# Substitutions in a minibinder against UPF0122 protein C4N21_06030

The target is UPF0122 protein C4N21_06030.

Target sequence: MAKDLEMGYLLDFYGEVLTQKQREMLRQYYNDDLSLSEIGENFGITRQGARDAIKHGETTLKELEEKVGFAARYRRVQQKLEQLEQLVIDTRFECTGPRANITTTEYVETLTKMLEIIRSMDEANES

Starting binder sequence: MEEVVEEFRELAEEAKTAEEAIEALREFGKENWRYFLSSKGGEELWKAYREYLRKIRELMEEE

Predicted structure:
Amino acid sequence: MAKDLEMGYLLDFYGEVLTQKQREMLRQYYNDDLSLSEIGENFGITRQGARDAIKHGETTLKELEEKVGFAARYRRVQQKLEQLEQLVIDTRFECTGPRANITTTEYVETLTKMLEIIRSMDEANES
Amino acid sequence: MEEVVEEFRELAEEAKTAEEAIEALREFGKENWRYFLSSKGGEELWKAYREYLRKIRELMEEE
């Protein structure tokens, strides 16, 4: 089974909610790509014991994210910031070229789009 | 900024169950997410956040 790359991200955000042992097992599994058998040896437990501990930690992190949503919100805000950055770059390019001829109306439309992107970050938090 | 961090630490002191602490975190995040993304909230807010997660862990272990 392919390891969940998003779980490493949840571990960065919420890992402190886990015991130190659970946190280290998940780090070894997802970040260091160790097998369950190798993790079991490192912690003095069986392979199945390591699987059970990792699954319990995974469930805790996923349930916390489902209820709190910080990682999803962070990702959405980063996406909106990338959209905003691109709009600023494109507008600056159009305003500084040899054929620059942006009208006041077009400039206002661009500023309005920027404001809408900024405001949408707040709406994503409310849903 | 210091007021937001202080409010967050007060939430940690008041939480009595893991479920209460998690719900309070959800509501706090909805109202204060900009501080989590801001460098101005930085180290102090993230320290308080990690302490809050430890409180949730402690409550889960008691239940």

All structures and effects on binding here are computed predictions, not measurements.

## Arg34Lys/Arg54His

Would Arg34Lys/Arg54His in the binder help or hurt the interaction with the target?

Prediction: Neither, really. On binder helix 2, Lys34 keeps arginine's salt bridge to target Asp122. On helix 3, His54 trades a salt bridge with target Glu16 for a hydrogen bond. Both acidic residues still have a polar partner, which may explain why little changes. The starting design remains the baseline, the design on which the next mutant is built.

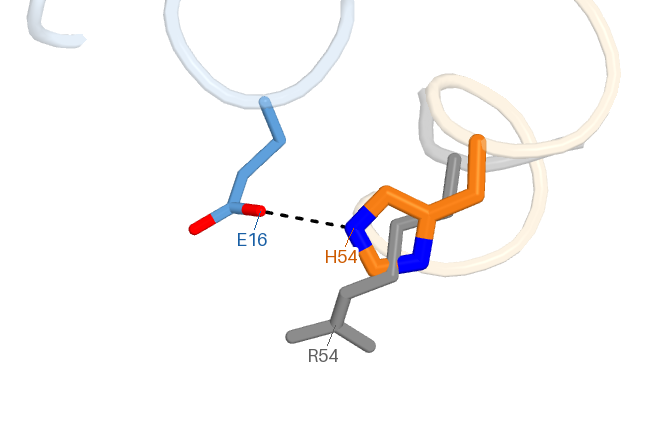
Arg54His beside target Glu16, with the old side chain gray, the new one orange and target residues blue. The close-ups each come from a single predicted structure, whose polar contacts are dashed; the discussion ignores those that don't recur across predictions.

## Arg50Glu/Leu53Ile

Is Arg50Glu/Leu53Ile harmful or helpful to binding?

Prediction: Very harmful, apparently, and the mutant cannot be reliably placed on the target. In the baseline, Leu53 on binder helix 3 rests against target Tyr14, Glu16 and Val17, while Arg50 grazes Glu16. Glutamate may repel that acid, and isoleucine, which branches closer to the backbone, may fit poorly. Neither is kept.

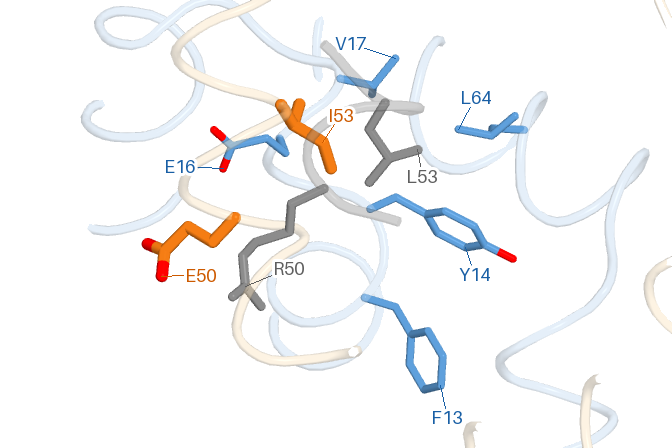
Leu53Ile and Arg50Glu overlaid on the baseline's pose, near target Tyr14, Glu16 and Val17.

## Phe8Leu/Leu37Phe

After Phe8Leu/Leu37Phe, does the binder attach better than before?

Prediction: Yes, it attaches better. On binder helix 2, Phe37 keeps leucine's contacts with target Tyr74 and Val77 and also reaches Gln78, so the larger ring plausibly covers this patch more fully. Position 8, on helix 1, has no consistent target contact before or after, but could contribute through the binder's fold. Both substitutions enter the baseline.

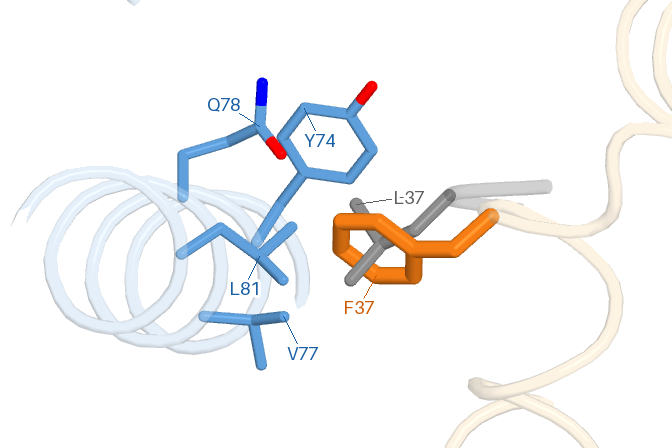
Leu37Phe beside target Tyr74, Val77, Gln78 and Leu81.

## Phe37Ile/Leu53Arg

Does Phe37Ile/Leu53Arg cost us anything in binding?

Prediction: Yes, a great deal, and no dependable bound structure emerges. The binder gives up the ring that meets target Tyr74, Val77 and Gln78, and puts a long, charged side chain where leucine meets Tyr14, Glu16 and Val17. Either could spoil hydrophobic packing. The baseline stays.

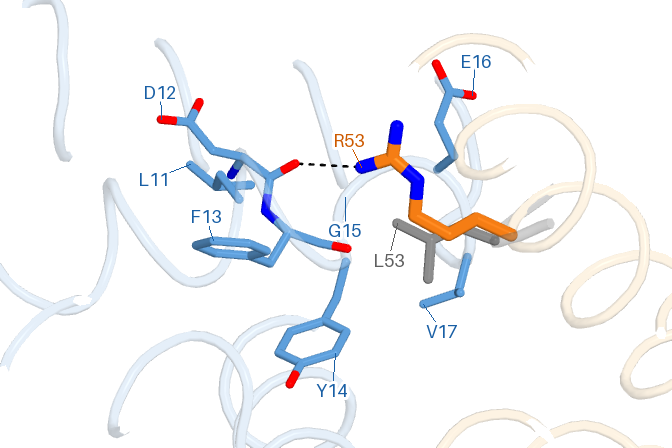
Leu53Arg near target Phe13, Tyr14, Glu16 and Val17.

## Phe37Tyr/Tyr49Ile

How does Phe37Tyr/Tyr49Ile rate as a change to binding?

Prediction: Neutral, most likely. Binder Tyr37 stays against target Tyr74 and Val77, loses Gln78 and adds a hydrogen bond to the Tyr74 backbone. On helix 3, Ile49 still touches target Phe70 but gives up both the packing and the backbone hydrogen bond with Phe13. Gain and loss may cancel, or both may be small. The baseline is unchanged.

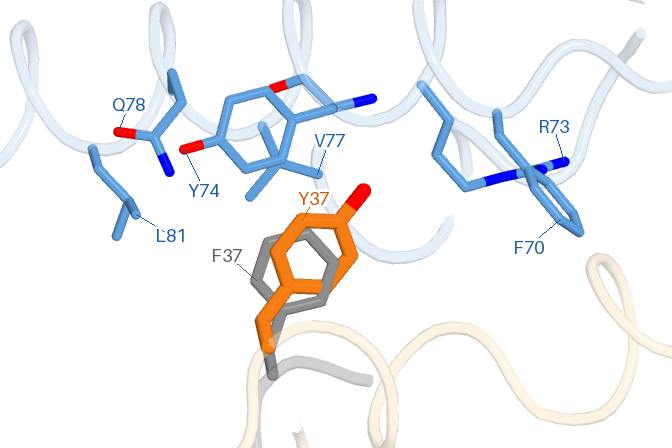
Phe37Tyr among target Phe70, Arg73, Tyr74, Val77 and Gln78.

## Arg54Lys/Arg57Tyr

Would Arg54Lys/Arg57Tyr help or hurt the interaction?

Prediction: Hurt. Binder Lys54 touches target Glu16 without the former salt bridge. Further along helix 3, Tyr57 still meets target Val17 and Thr19 but loses arginine's hydrogen bonds to the backbone of Glu16 and Leu18. Arginine can donate to several carbonyls at once, which probably suits this spot where a target helix gives way to a loop. The mutant is dropped.

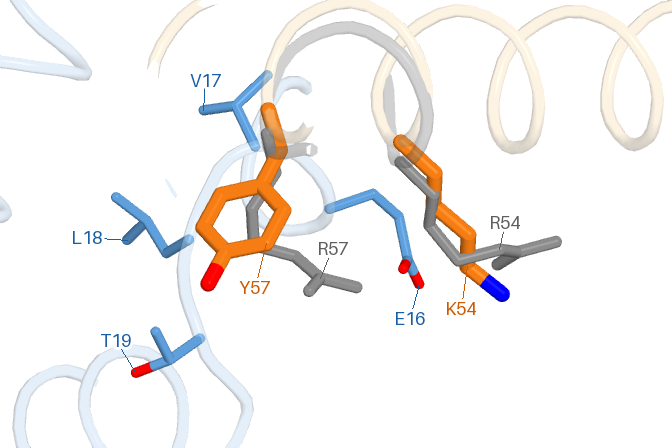
Arg57Tyr and Arg54Lys beside target Glu16, Val17, Leu18 and Thr19.

## Arg26Leu/Arg54His

Is Arg26Leu/Arg54His harmful or helpful?

Prediction: Very harmful, apparently. Leu26 on binder helix 2 touches target Val68 as arginine does, and His54 again swaps the salt bridge to target Glu16 for a hydrogen bond. Elsewhere, binder Arg34 loses its salt bridge to target Asp122, and Arg57 leaves target Thr19. Since Arg54His is tolerated in the first mutant, suspicion falls on Arg26Leu, though its own contacts do not explain the drop. The baseline stands.

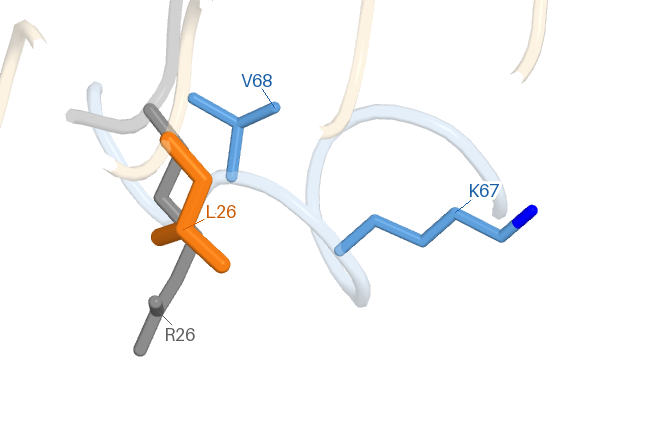
Arg26Leu beside target Lys67 and Val68.

## Leu25Phe/Arg57Asp

Could you say whether the binder attaches better after Leu25Phe/Arg57Asp?

Prediction: No, it attaches far less well, and its position becomes uncertain. Aspartate is short and negative, and cannot donate the hydrogen bonds that binder Arg57 gives to the target backbone. On helix 2, phenylalanine may also crowd the place where Leu25 meets target Val68. Neither is carried forward.

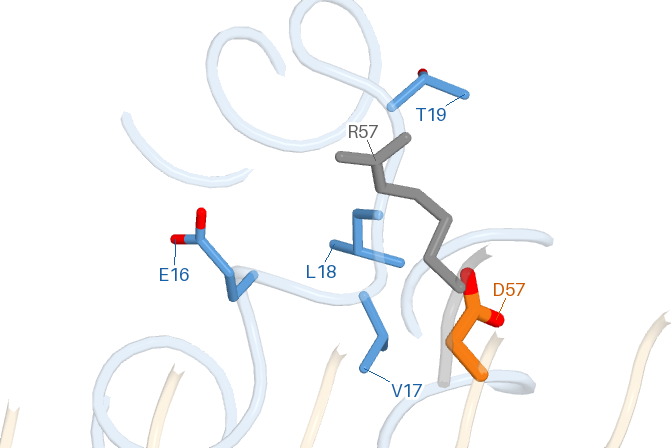
Arg57Asp near target Glu16, Val17, Leu18 and Thr19.

## Gly29Ala/Lys47Arg

Does Gly29Ala/Lys47Arg cost us anything in binding?

Prediction: No, it gains binding. Gly29 on binder helix 2 only brushes target Arg73, whereas alanine sets a methyl group against target Phe70. Binder Phe37 also gains contact with target Phe13 and Phe70. Alanine may fill a small gap and steady the helix. Position 47, on helix 3, makes no lasting target contact in either form, but its share cannot be separated. This mutant becomes the baseline.

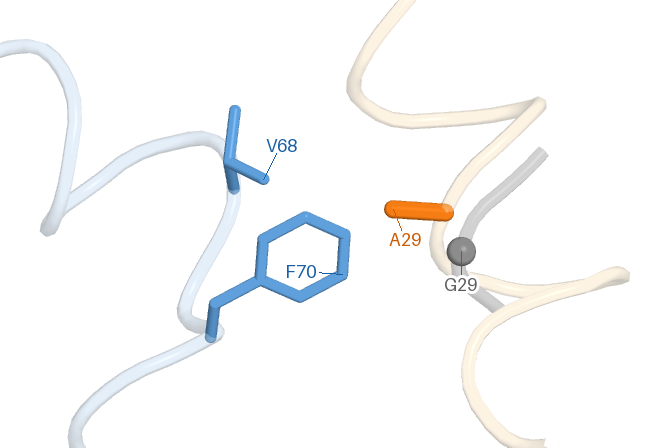
Gly29Ala beside target Val68 and Phe70.

## Trp33Tyr/Trp46Phe

How does Trp33Tyr/Trp46Phe rate for binding?

Prediction: Harmful, most likely. Trp33 on binder helix 2 lies against target Arg73 and Val77; tyrosine keeps Arg73 but exchanges Val77 for Phe70 and Asn125. On helix 3, Phe46 loses tryptophan's contact with target Phe13. The smaller rings may lack the reach or breadth these sites favor. Both tryptophans stay.

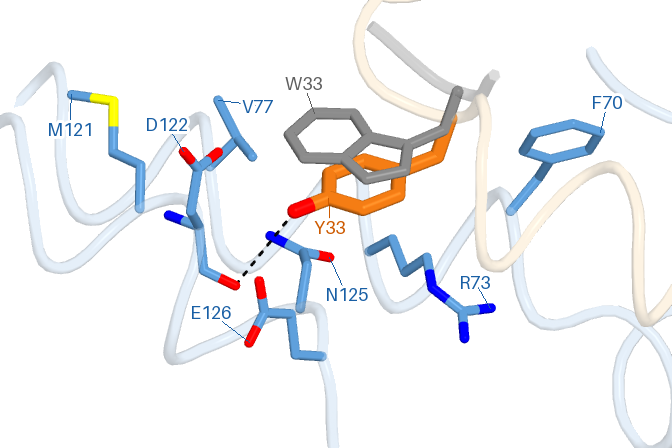
Trp33Tyr among target Phe70, Arg73, Val77 and Asn125.

## Tyr35Pro/Trp46Phe

Would Tyr35Pro/Trp46Phe help or hurt the interaction?

Prediction: Hurt. Binder Phe46 again falls short of target Phe13, although Phe37 picks up target Val77. Position 35 has no regular target contact either way, but proline lacks a backbone hydrogen-bond donor and could distort helix 2. Either substitution may be responsible, and the baseline stays.

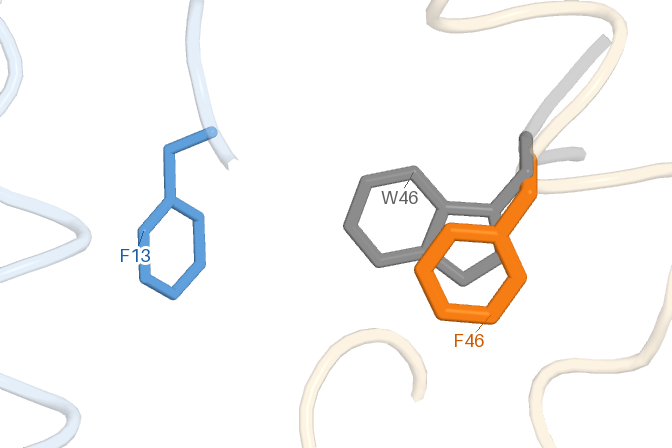
Trp46Phe near target Phe13.

## Ile22Phe/Phe36Trp

Is Ile22Phe/Phe36Trp harmful or helpful?

Prediction: Apparently harmful, by a wide margin. Both positions on binder helix 2 keep their target partners: Leu64 and Lys67 for residue 22, and Phe70 for residue 36. However, binder Arg26 leaves target Lys67 and Phe37 leaves target Phe13. New contacts, including a salt bridge from binder Glu19 to target Lys67, do not compensate. The added bulk may disturb a close fit, and the mutant is set aside.

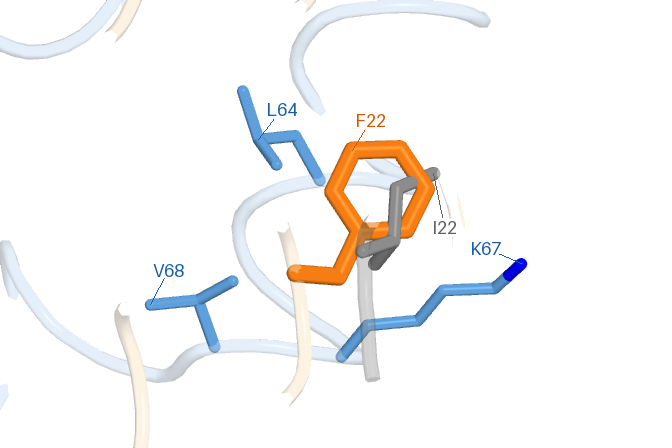
Ile22Phe beside target Leu64, Lys67 and Val68.

## Phe36Ile/Tyr49Phe

With Phe36Ile/Tyr49Phe, does the binder attach better?

Prediction: No, it attaches much less well. Binder Ile36 still touches target Phe70, but without an aromatic ring. Phe49 keeps its packing and adds target Tyr14, yet lacks the hydroxyl that bonds to the Phe13 backbone. That bond also disappears in the neutral Phe37Tyr/Tyr49Ile mutant, so position 36 is the likelier cause, though it is not isolated. The baseline holds.

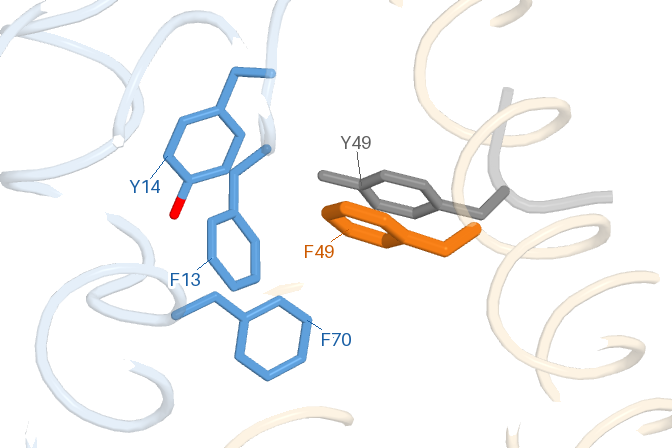
Tyr49Phe among target Phe13, Tyr14 and Phe70.

## Leu53Tyr/Arg54Tyr

Does Leu53Tyr/Arg54Tyr cost any binding?

Prediction: Yes, much binding is lost, and the complex has no trustworthy arrangement. Tyrosine may be too large for the seat of binder Leu53 against target Tyr14, Glu16 and Val17. Uncharged Tyr54 also cannot form a salt bridge with target Glu16. Neither is kept.

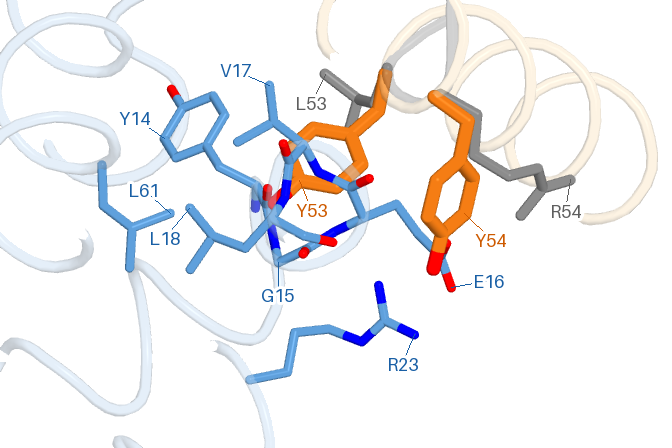
Leu53Tyr and Arg54Tyr overlaid on the baseline's pose, near target Tyr14, Glu16 and Val17.

## Tyr49Leu/Arg54His

How would you rate Tyr49Leu/Arg54His for binding?

Prediction: Harmful, most likely. Binder Leu49 keeps target Phe70 but loses the packing and hydrogen bond with Phe13, while His54 hardly reaches target Glu16. Each position accepts a change in an earlier mutant, so weakening both attachments of helix 3 together may be what matters. The baseline is retained.

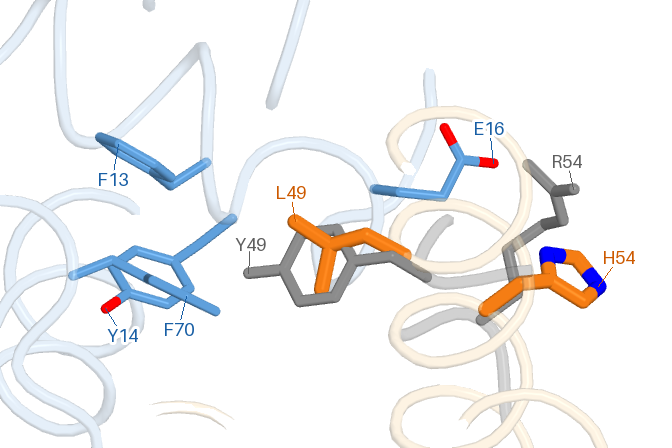
Tyr49Leu and Arg54His beside target Phe13, Tyr14, Glu16 and Phe70.

## Glu2Arg/Trp33Tyr

Would Glu2Arg/Trp33Tyr help or hurt the interaction?

Prediction: Hurt. This time binder Tyr33 keeps target Val77 and trades Arg73 for Phe70 and Asn125. Position 2, on helix 1, has no stable target contact in either form. Both mutants carrying Trp33Tyr fare worse, suggesting that tryptophan's broad ring is better at spanning target Arg73 and Val77. The baseline stays.

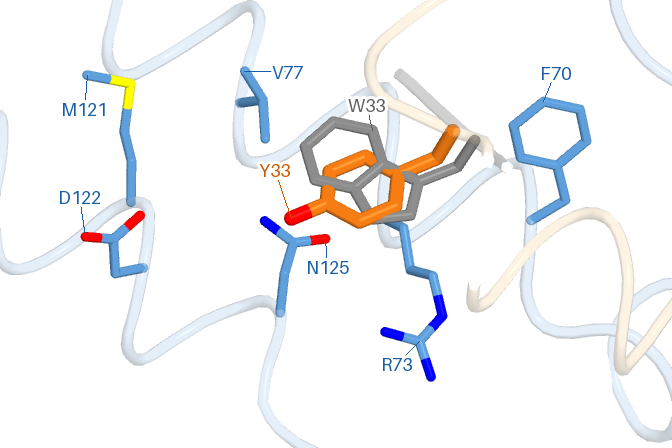
Trp33Tyr near target Phe70, Arg73, Val77 and Asn125.

## Phe36Tyr/Leu53Val

Is Phe36Tyr/Leu53Val harmful or helpful?

Prediction: Very harmful, apparently. Binder Tyr36 still meets target Phe70, and Val53 still meets target Tyr14, Glu16 and Val17, so their own contacts do not explain the loss. Elsewhere, binder Trp33 and Phe37 leave target Arg73, and Arg57 leaves target Thr19. An added hydroxyl or a shorter side chain may shift how the helices sit. The mutant is discarded.

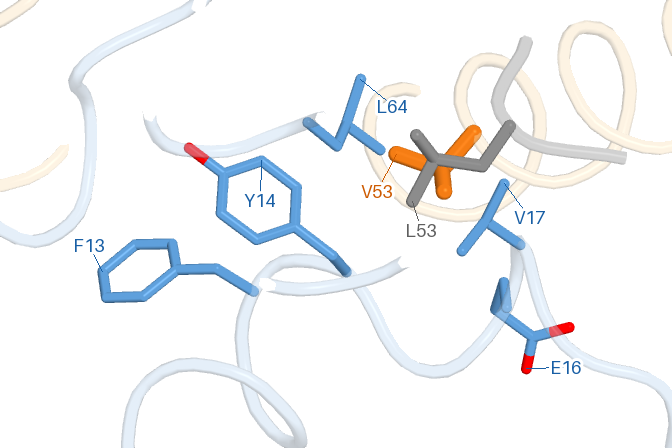
Leu53Val among target Phe13, Tyr14, Glu16 and Val17.

## Phe8Leu/Gly29Ala/Leu37Phe/Lys47Arg

Which design comes out best?

The last baseline, carrying these four substitutions, is predicted to bind far better than the start, and its interface is modelled with confidence.

Final binder sequence: MEEVVEELRELAEEAKTAEEAIEALREFAKENWRYFFSSKGGEELWRAYREYLRKIRELMEEE

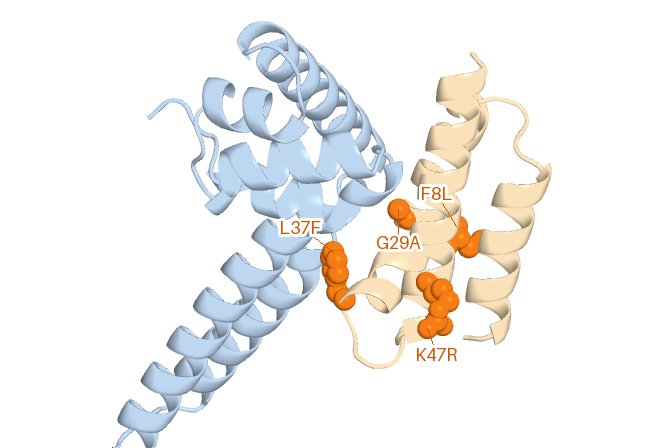
The final complex, with the target pale blue, the binder pale orange and side chains that differ from the start as orange spheres.

What does this target want from a binder?

The predictions favor a close-fitting hydrophobic face on binder helices 2 and 3, centered on target Phe13 and Phe70. On the binder, that means a small alanine at 29, phenylalanine at 36, an aromatic ring at 37 and tryptophans at 33 and 46. Tyr49 adds a backbone hydrogen bond, though it is not always needed. Leucine looks best at 53, against target Tyr14, Glu16 and Val17, since every mutant replacing it fares far worse. Aliphatic Ile22, Leu25 and Ile56 cover target Leu64, Val68 and Val17, respectively.

Around this face, the predictions favor binder Arg57 for hydrogen bonds to the backbone of target Glu16 and Leu18, Arg26 beside target Lys67, and positive or hydrogen-bonding side chains at 34 and 54 for target Asp122 and Glu16.

They disfavor extra bulk at binder positions 22, 25, 36 and 53, smaller rings at 33 and 46, acids at 50 and 57, and proline within helix 2. Because every mutant pairs two substitutions, each preference for a single position remains an inference.